# Fitting a nanobody to a Spirochaeta nucleotidyltransferase domain

A single histidine sits on a loop between a helix and a strand, amid a surface rich in arginine and glutamate. This site belongs to the target, a putative nucleotidyltransferase domain protein from Spirochaeta thermophila. All structures and binding effects described here were computed, and none was measured in a laboratory.

Target sequence: MHGKGRRSFPFDSGGAIPEDEVKPLIGKLIREHLGENGLHPERILLFGSRARGDSSKGSDWDILVIVRERLSIQEKRRISRELRRVFAGKLIPVDILVKTAEELPSYESLPGSITREALHRGVPL

Starting nanobody (VHH): QVQLQESGGGLVQAGESLRLSCAASGGTSSIDVMGWFRQAPGKEREFVASIWVDDDYTYAMDFVKGRFTISRDNSKNTLYLQMNSLKPEDTAVYYCAARDRSRYYSGRFGYDYWGQGTQVTVSS

Residues are numbered sequentially along each chain, not by an antibody scheme. Every swap was made in the binder, and each candidate was built on the best design so far and compared with it. The starting nanobody had no reliable modelled pose on the target.

## 1. Y104R

Predicted affinity fell with Y104R, a swap in CDR3. Neither the tyrosine nor the arginine version settled into a dependable pose, so no contact could explain the decline. The starting design was kept.

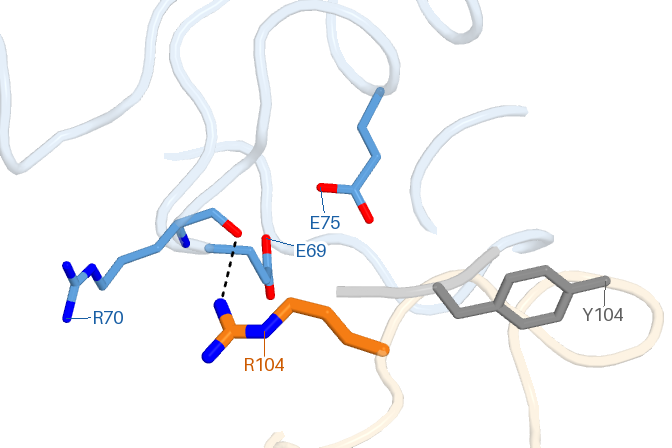
Y104R near target Glu69, Arg70 and Glu75, with the old side chain gray, the new one orange and target residues blue. Throughout, dashed lines are the polar contacts of just the one model drawn; the text counts only contacts that most of the models share.

## 2. D55Q

The CDR2 swap D55Q was expected to reduce affinity. It removed a negative charge and lengthened the side chain, but with the pose uncertain before and after, the cause remained open. It was dropped.

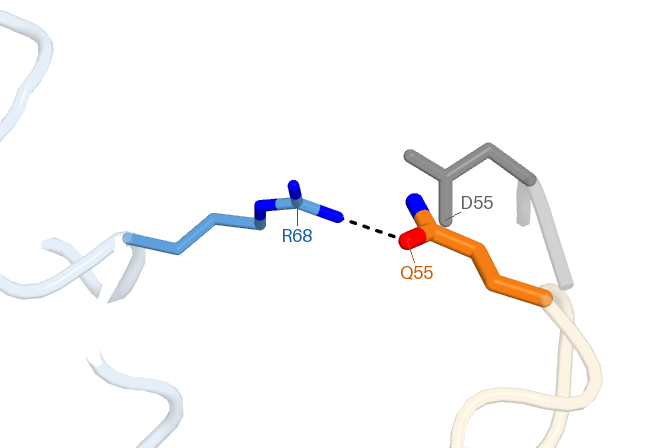
D55Q beside target Arg68.

## 3. D56G, Y104R and G110Q

This candidate combined D56G in CDR2 with Y104R and G110Q in CDR3, and predicted affinity rose. A credible pose now emerged. The binder's Arg104 formed a salt bridge with target Glu75 and a hydrogen bond to the backbone of target Arg70. Its Gln110 only grazed target Asn37, and Gly56 had no lasting contact. No single swap could be credited, particularly as Y104R alone had lowered predicted affinity. All three were carried forward.

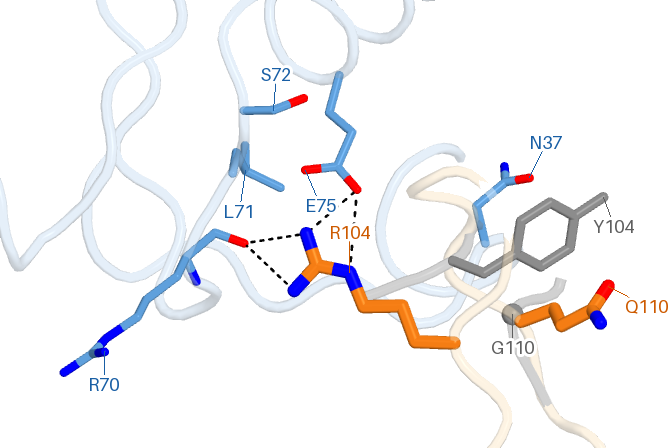
Y104R and G110Q near target Asn37, Arg70 and Glu75, with the old binder overlaid on the new pose.

## 4. Y111W

Y111W, in CDR3, was expected to enhance affinity. The tyrosine had rested against target Gly38; tryptophan kept that contact and added a hydrogen bond to the backbone of target Gly35. Glycines leave the main chain exposed, which may suit a broad ring carrying its own hydrogen-bond donor. The binder's Arg108 also came to lie against target Arg78, despite their like charges. The swap was retained.

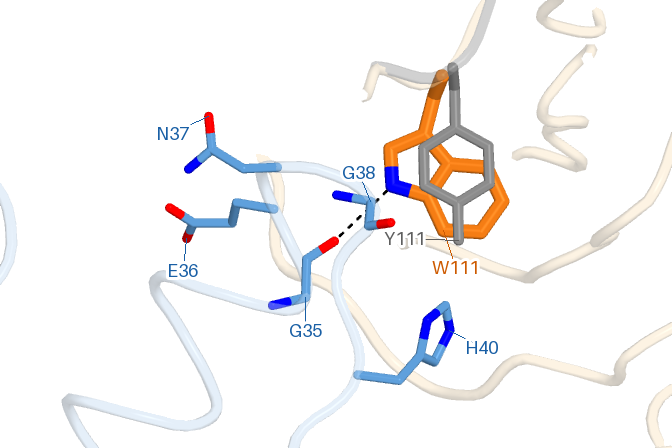
Y111W beside the target stretch from Gly35 to Gly38.

## 5. Q110G

Returning this CDR3 position to glycine with Q110G left predicted affinity about the same. The glutamine's glancing contact with target Asn37 became a hydrogen bond between the two backbones. The binder's Phe109 gained packing with target Glu75, while Arg108 lost its packing with target Arg78. The glutamine side chain seemed dispensable, but it stayed in the best design so far.

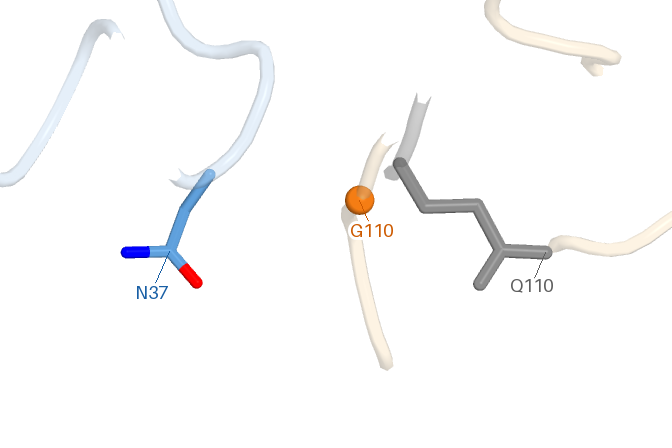
Q110G beside target Asn37.

## 6. S50Y

Predicted affinity fell sharply with S50Y in CDR2. The small serine had hydrogen-bonded to target His40, whereas the tyrosine candidate had no trustworthy pose. Tyrosine also carries a hydroxyl, but at the far end of a ring that was probably too bulky for this spot. Serine was kept.

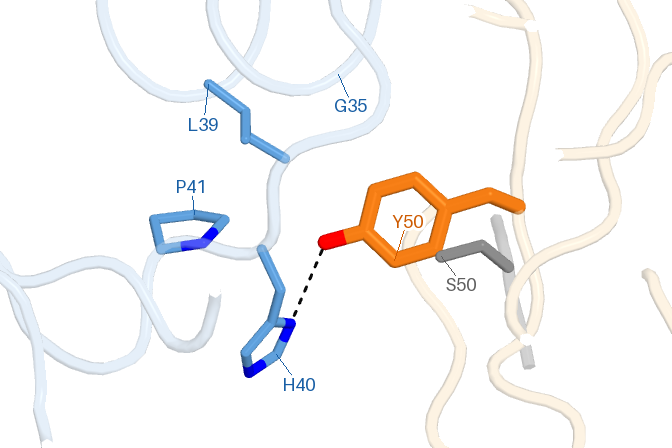
S50Y near target Leu39, His40 and Pro41.

## 7. F109L

F109L, in CDR3, made little difference to predicted affinity. Phenylalanine had packed against target Leu39, Glu69 and Leu71, and leucine reached only the first two. Packing between the binder's Arg108 and target Arg78 also lapsed. A smaller hydrophobic side chain apparently sufficed, though it offered no advantage and was not adopted.

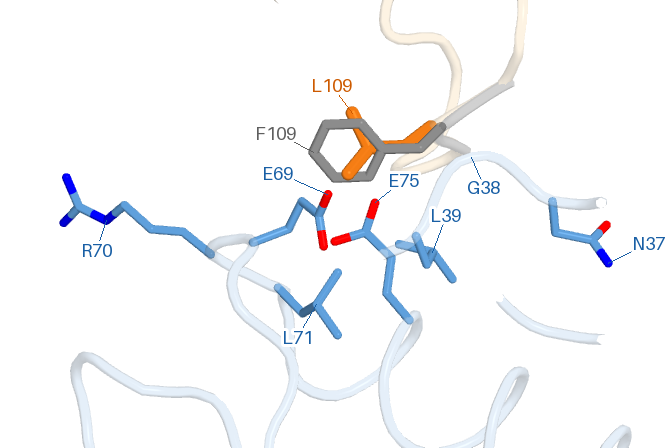
F109L among target Leu39, Glu69 and Leu71.

## 8. D55A

The swap D55A was expected to reduce affinity greatly. In CDR2, the aspartate had formed a salt bridge with target Arg68, while alanine made no steady contact. The binder also lost packing of Trp52 on target Glu69 and of Arg108 on target Arg78. The charge pair plausibly helped hold the nanobody in position, and Asp55 stayed.

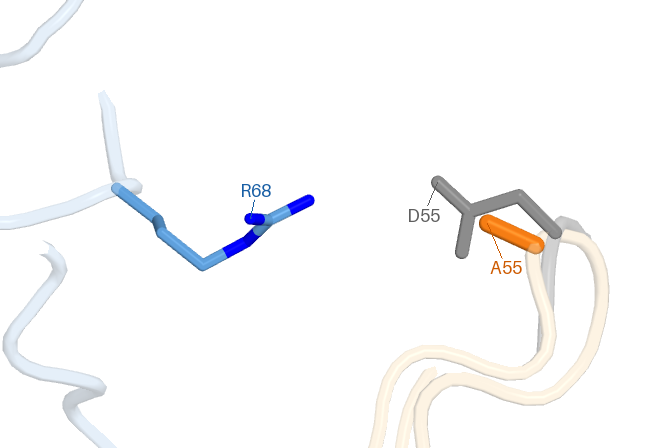
D55A beside target Arg68.

## 9. D55G, Y57M and R108E

With D55G and Y57M in CDR2 and R108E in CDR3, predicted affinity fell steeply. No reliable pose remained. The swaps removed both the aspartate and the tyrosine that had engaged target Arg68. Glutamate at binder position 108 might have complemented target Arg78, but its own effect could not be separated. Given the result for D55A, losing the aspartate may have been enough. None of the swaps was kept.

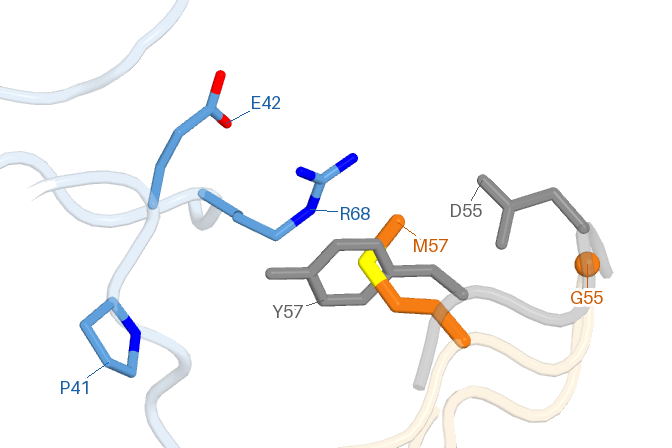
Y57M and D55G near target Pro41, Glu42 and Arg68.

## 10. Y59H

Predicted affinity rose with Y59H in CDR2. Histidine preserved the tyrosine's packing against target Arg31, His40 and Pro41 and added a hydrogen bond to the Arg31 backbone. The shorter ring may have placed its polar group at a better distance. Nearby, the binder's Tyr57 gained packing with target His40 and a hydrogen bond to the backbone of target Pro41, although binder Lys65 drew near the like-charged target Arg31. This became the best design so far.

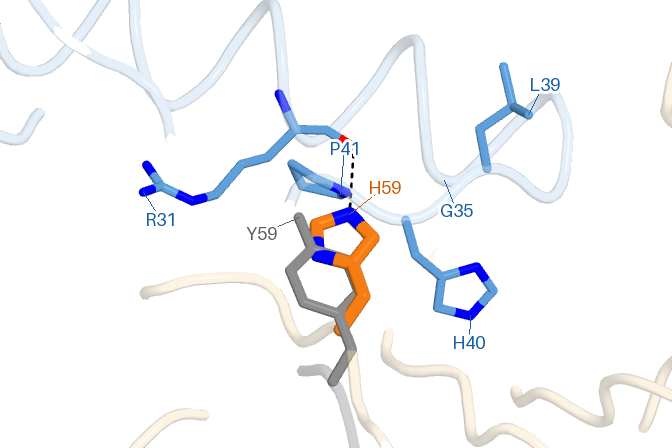
Y59H among target Arg31, His40 and Pro41.

## 11. R99K

R99K kept a positive charge in CDR3, yet predicted affinity fell a long way. Arginine had hydrogen-bonded to the backbone of target Gly38 and met target Glu69 through packing and a salt bridge. Lysine merely brushed target Asn37, and the binder's His59 lost its packing with target His40. Arginine's reach and its several hydrogen-bond donors seemed to matter beyond charge, and it stayed.

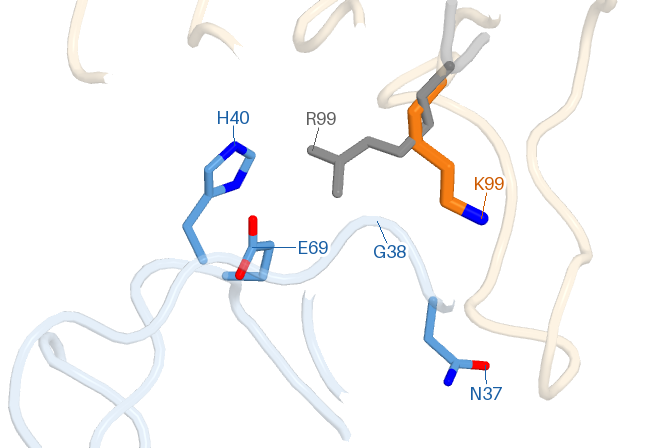
R99K near target Asn37, Gly38 and Glu69.

## 12. R104Y, G107S and F109L

Together, the CDR3 swaps R104Y, G107S and F109L were expected to reduce affinity severely. The pose became uncertain. Previously, Arg104 had paired with target Glu75, the Gly107 backbone had hydrogen-bonded to target Arg78, and Phe109 had packed against target Leu39, Glu69 and Leu71. F109L had been tolerated alone, which pointed toward the other swaps or the combination. The candidate was set aside.

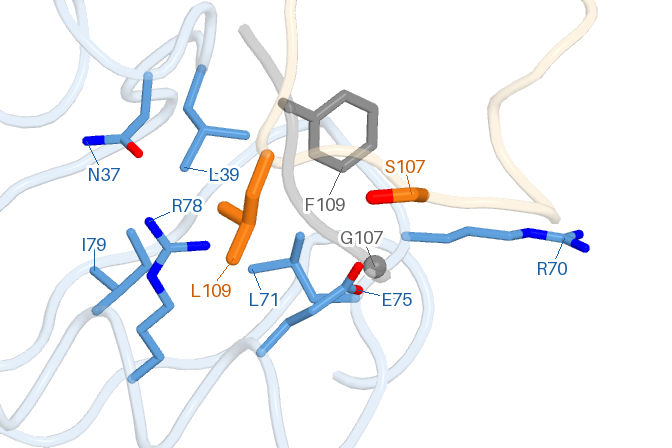
F109L and G107S near target Leu39, Leu71, Glu75 and Arg78.

## 13. R104H

Predicted affinity fell with R104H in CDR3. The arginine's salt bridge with target Glu75 disappeared, and the shorter, largely neutral histidine found no stable partner. This comparison alone could not show whether the lost bridge or the histidine itself was responsible. Arginine was retained.

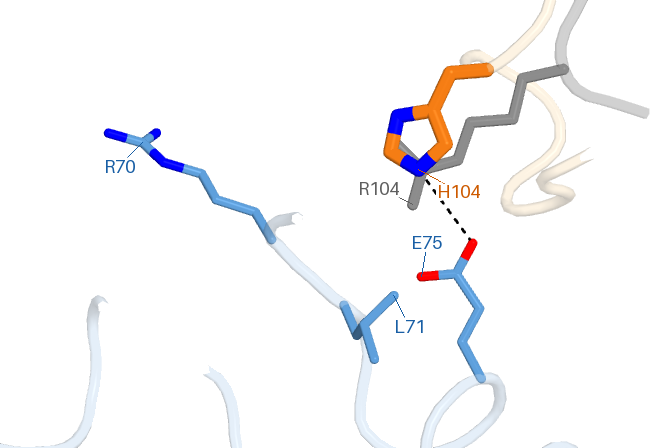
R104H near target Arg70, Leu71 and Glu75.

## 14. R99Y

A large fall in predicted affinity followed R99Y in CDR3. Tyrosine lay against target Gly38 but reproduced neither the hydrogen bond to its backbone nor the salt bridge with target Glu69. New contacts from the binder's Trp52 and Phe109 evidently did not compensate. As with lysine, the likely deficit was arginine's polar network, and the swap was discarded.

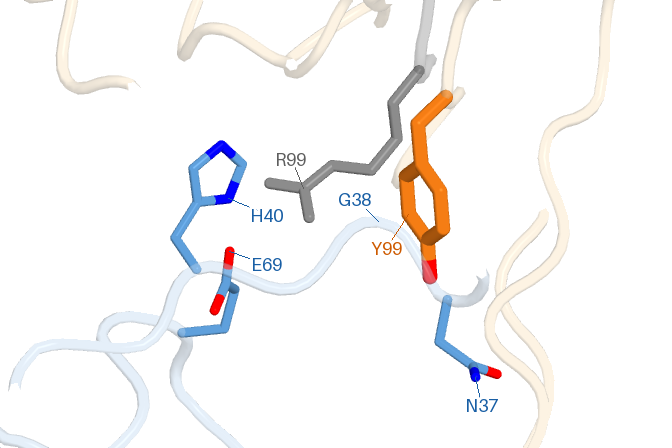
R99Y near target Gly38, His40 and Glu69.

## 15. S106L

Predicted affinity was essentially unchanged by S106L. This CDR3 serine had scarcely reached target Arg78, and leucine made no consistent contact, suggesting a position at the margin of the interface. Serine remained.

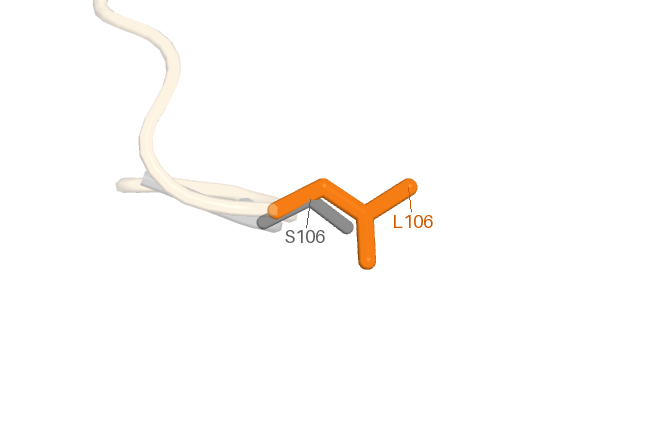
S106L, with no target residue close enough to be drawn.

## 16. R104Y

On its own, R104Y left predicted affinity roughly level. Tyrosine gave up the salt bridge with target Glu75 and only skimmed target Ser72. The bridge therefore seemed optional, and the contacts did not explain why histidine had fared worse at this CDR3 position. The best design so far kept its arginine.

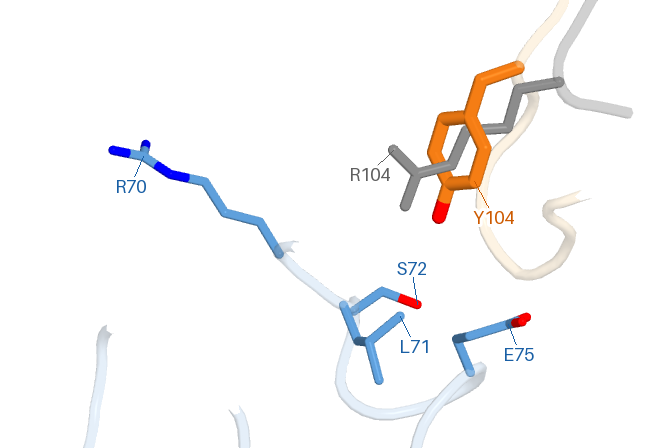
R104Y near target Ser72 and Glu75.

## 17. G107D

G107D, in CDR3, was expected to reduce affinity drastically. The glycine backbone had hydrogen-bonded to target Arg78, but with aspartate no dependable pose was found, despite the prospect of a charge pair. The loop may need glycine's compactness or flexibility here, which would also fit the loss in the candidate containing G107S. Glycine was kept.

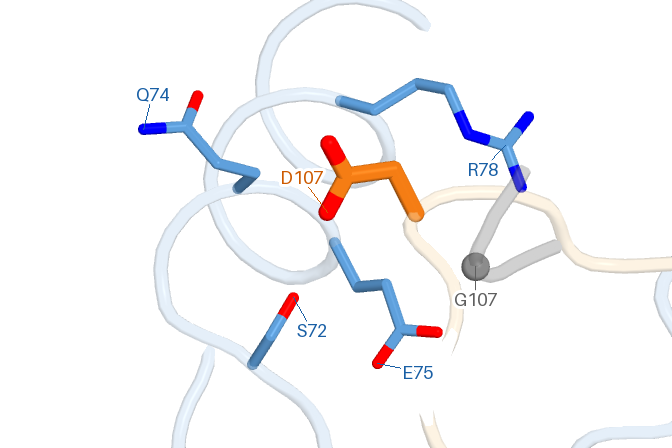
G107D near target Gln74, Glu75 and Arg78.

## 18. W52N

Predicted affinity rose with W52N in CDR2. Tryptophan had hydrogen-bonded to target His40 and packed against it, Arg68 and Glu69, whereas asparagine only lightly touched His40 and Glu69. Elsewhere, the binder's Arg99 gained a hydrogen bond to the backbone of target Asn37, and Phe109 gained packing with target Asn37 and Glu75. Some contacts lapsed, including Arg99's packing with target Glu69 and binder Tyr57's hydrogen bond to target Pro41. Removing the large ring may have let CDR3 seat better, though the contacts alone did not settle this. The swap was kept.

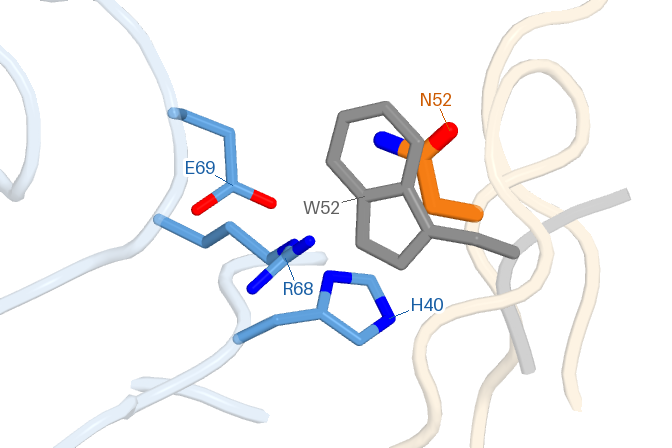
W52N near target His40, Arg68 and Glu69.

## What the predictions favor

The best design overall carried W52N, D56G, Y59H, Y104R, G110Q and Y111W. It had a confidently modelled interface and far higher predicted affinity than the start.

Final nanobody: QVQLQESGGGLVQAGESLRLSCAASGGTSSIDVMGWFRQAPGKEREFVASINVDDGYTHAMDFVKGRFTISRDNSKNTLYLQMNSLKPEDTAVYYCAARDRSRRYSGRFQWDYWGQGTQVTVSS

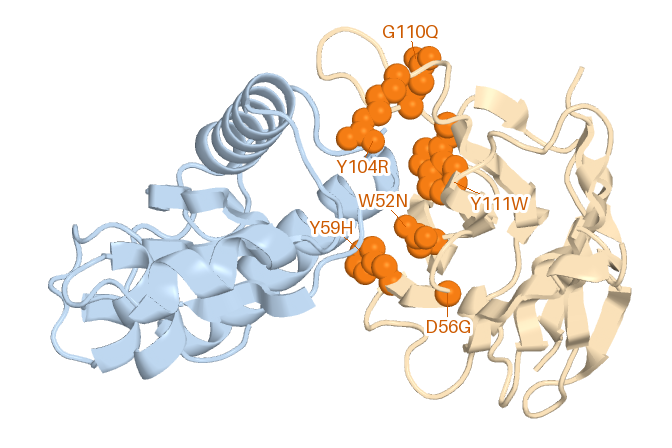
The final complex, with the target pale blue, the binder pale orange and side chains that differ from the start as orange spheres.

The predictions favor surrounding target His40 with the binder's Val33, Tyr57, a small hydrogen-bonding Ser50 and His59, with asparagine preferred to tryptophan at position 52. Beside them, target Arg68 calls for an acidic partner, supplied by binder Asp55.

The target's exposed backbone rewards hydrogen-bond donors: binder His59 for Arg31, Trp111 for Gly35 and Glu36, and Arg99 for Asn37 and Gly38. The patch around target Leu39 and Leu71 suits a hydrophobic side chain at binder position 109, either phenylalanine or leucine, while target Arg78 is best approached with glycine at 107.

Binder positions 106 and 110 appear permissive, and 104 accepts arginine or tyrosine better than histidine. The predictions argue most strongly against bulk at 50, removing the acid at 55, adding a side chain at 107, and replacing Arg99, even with lysine.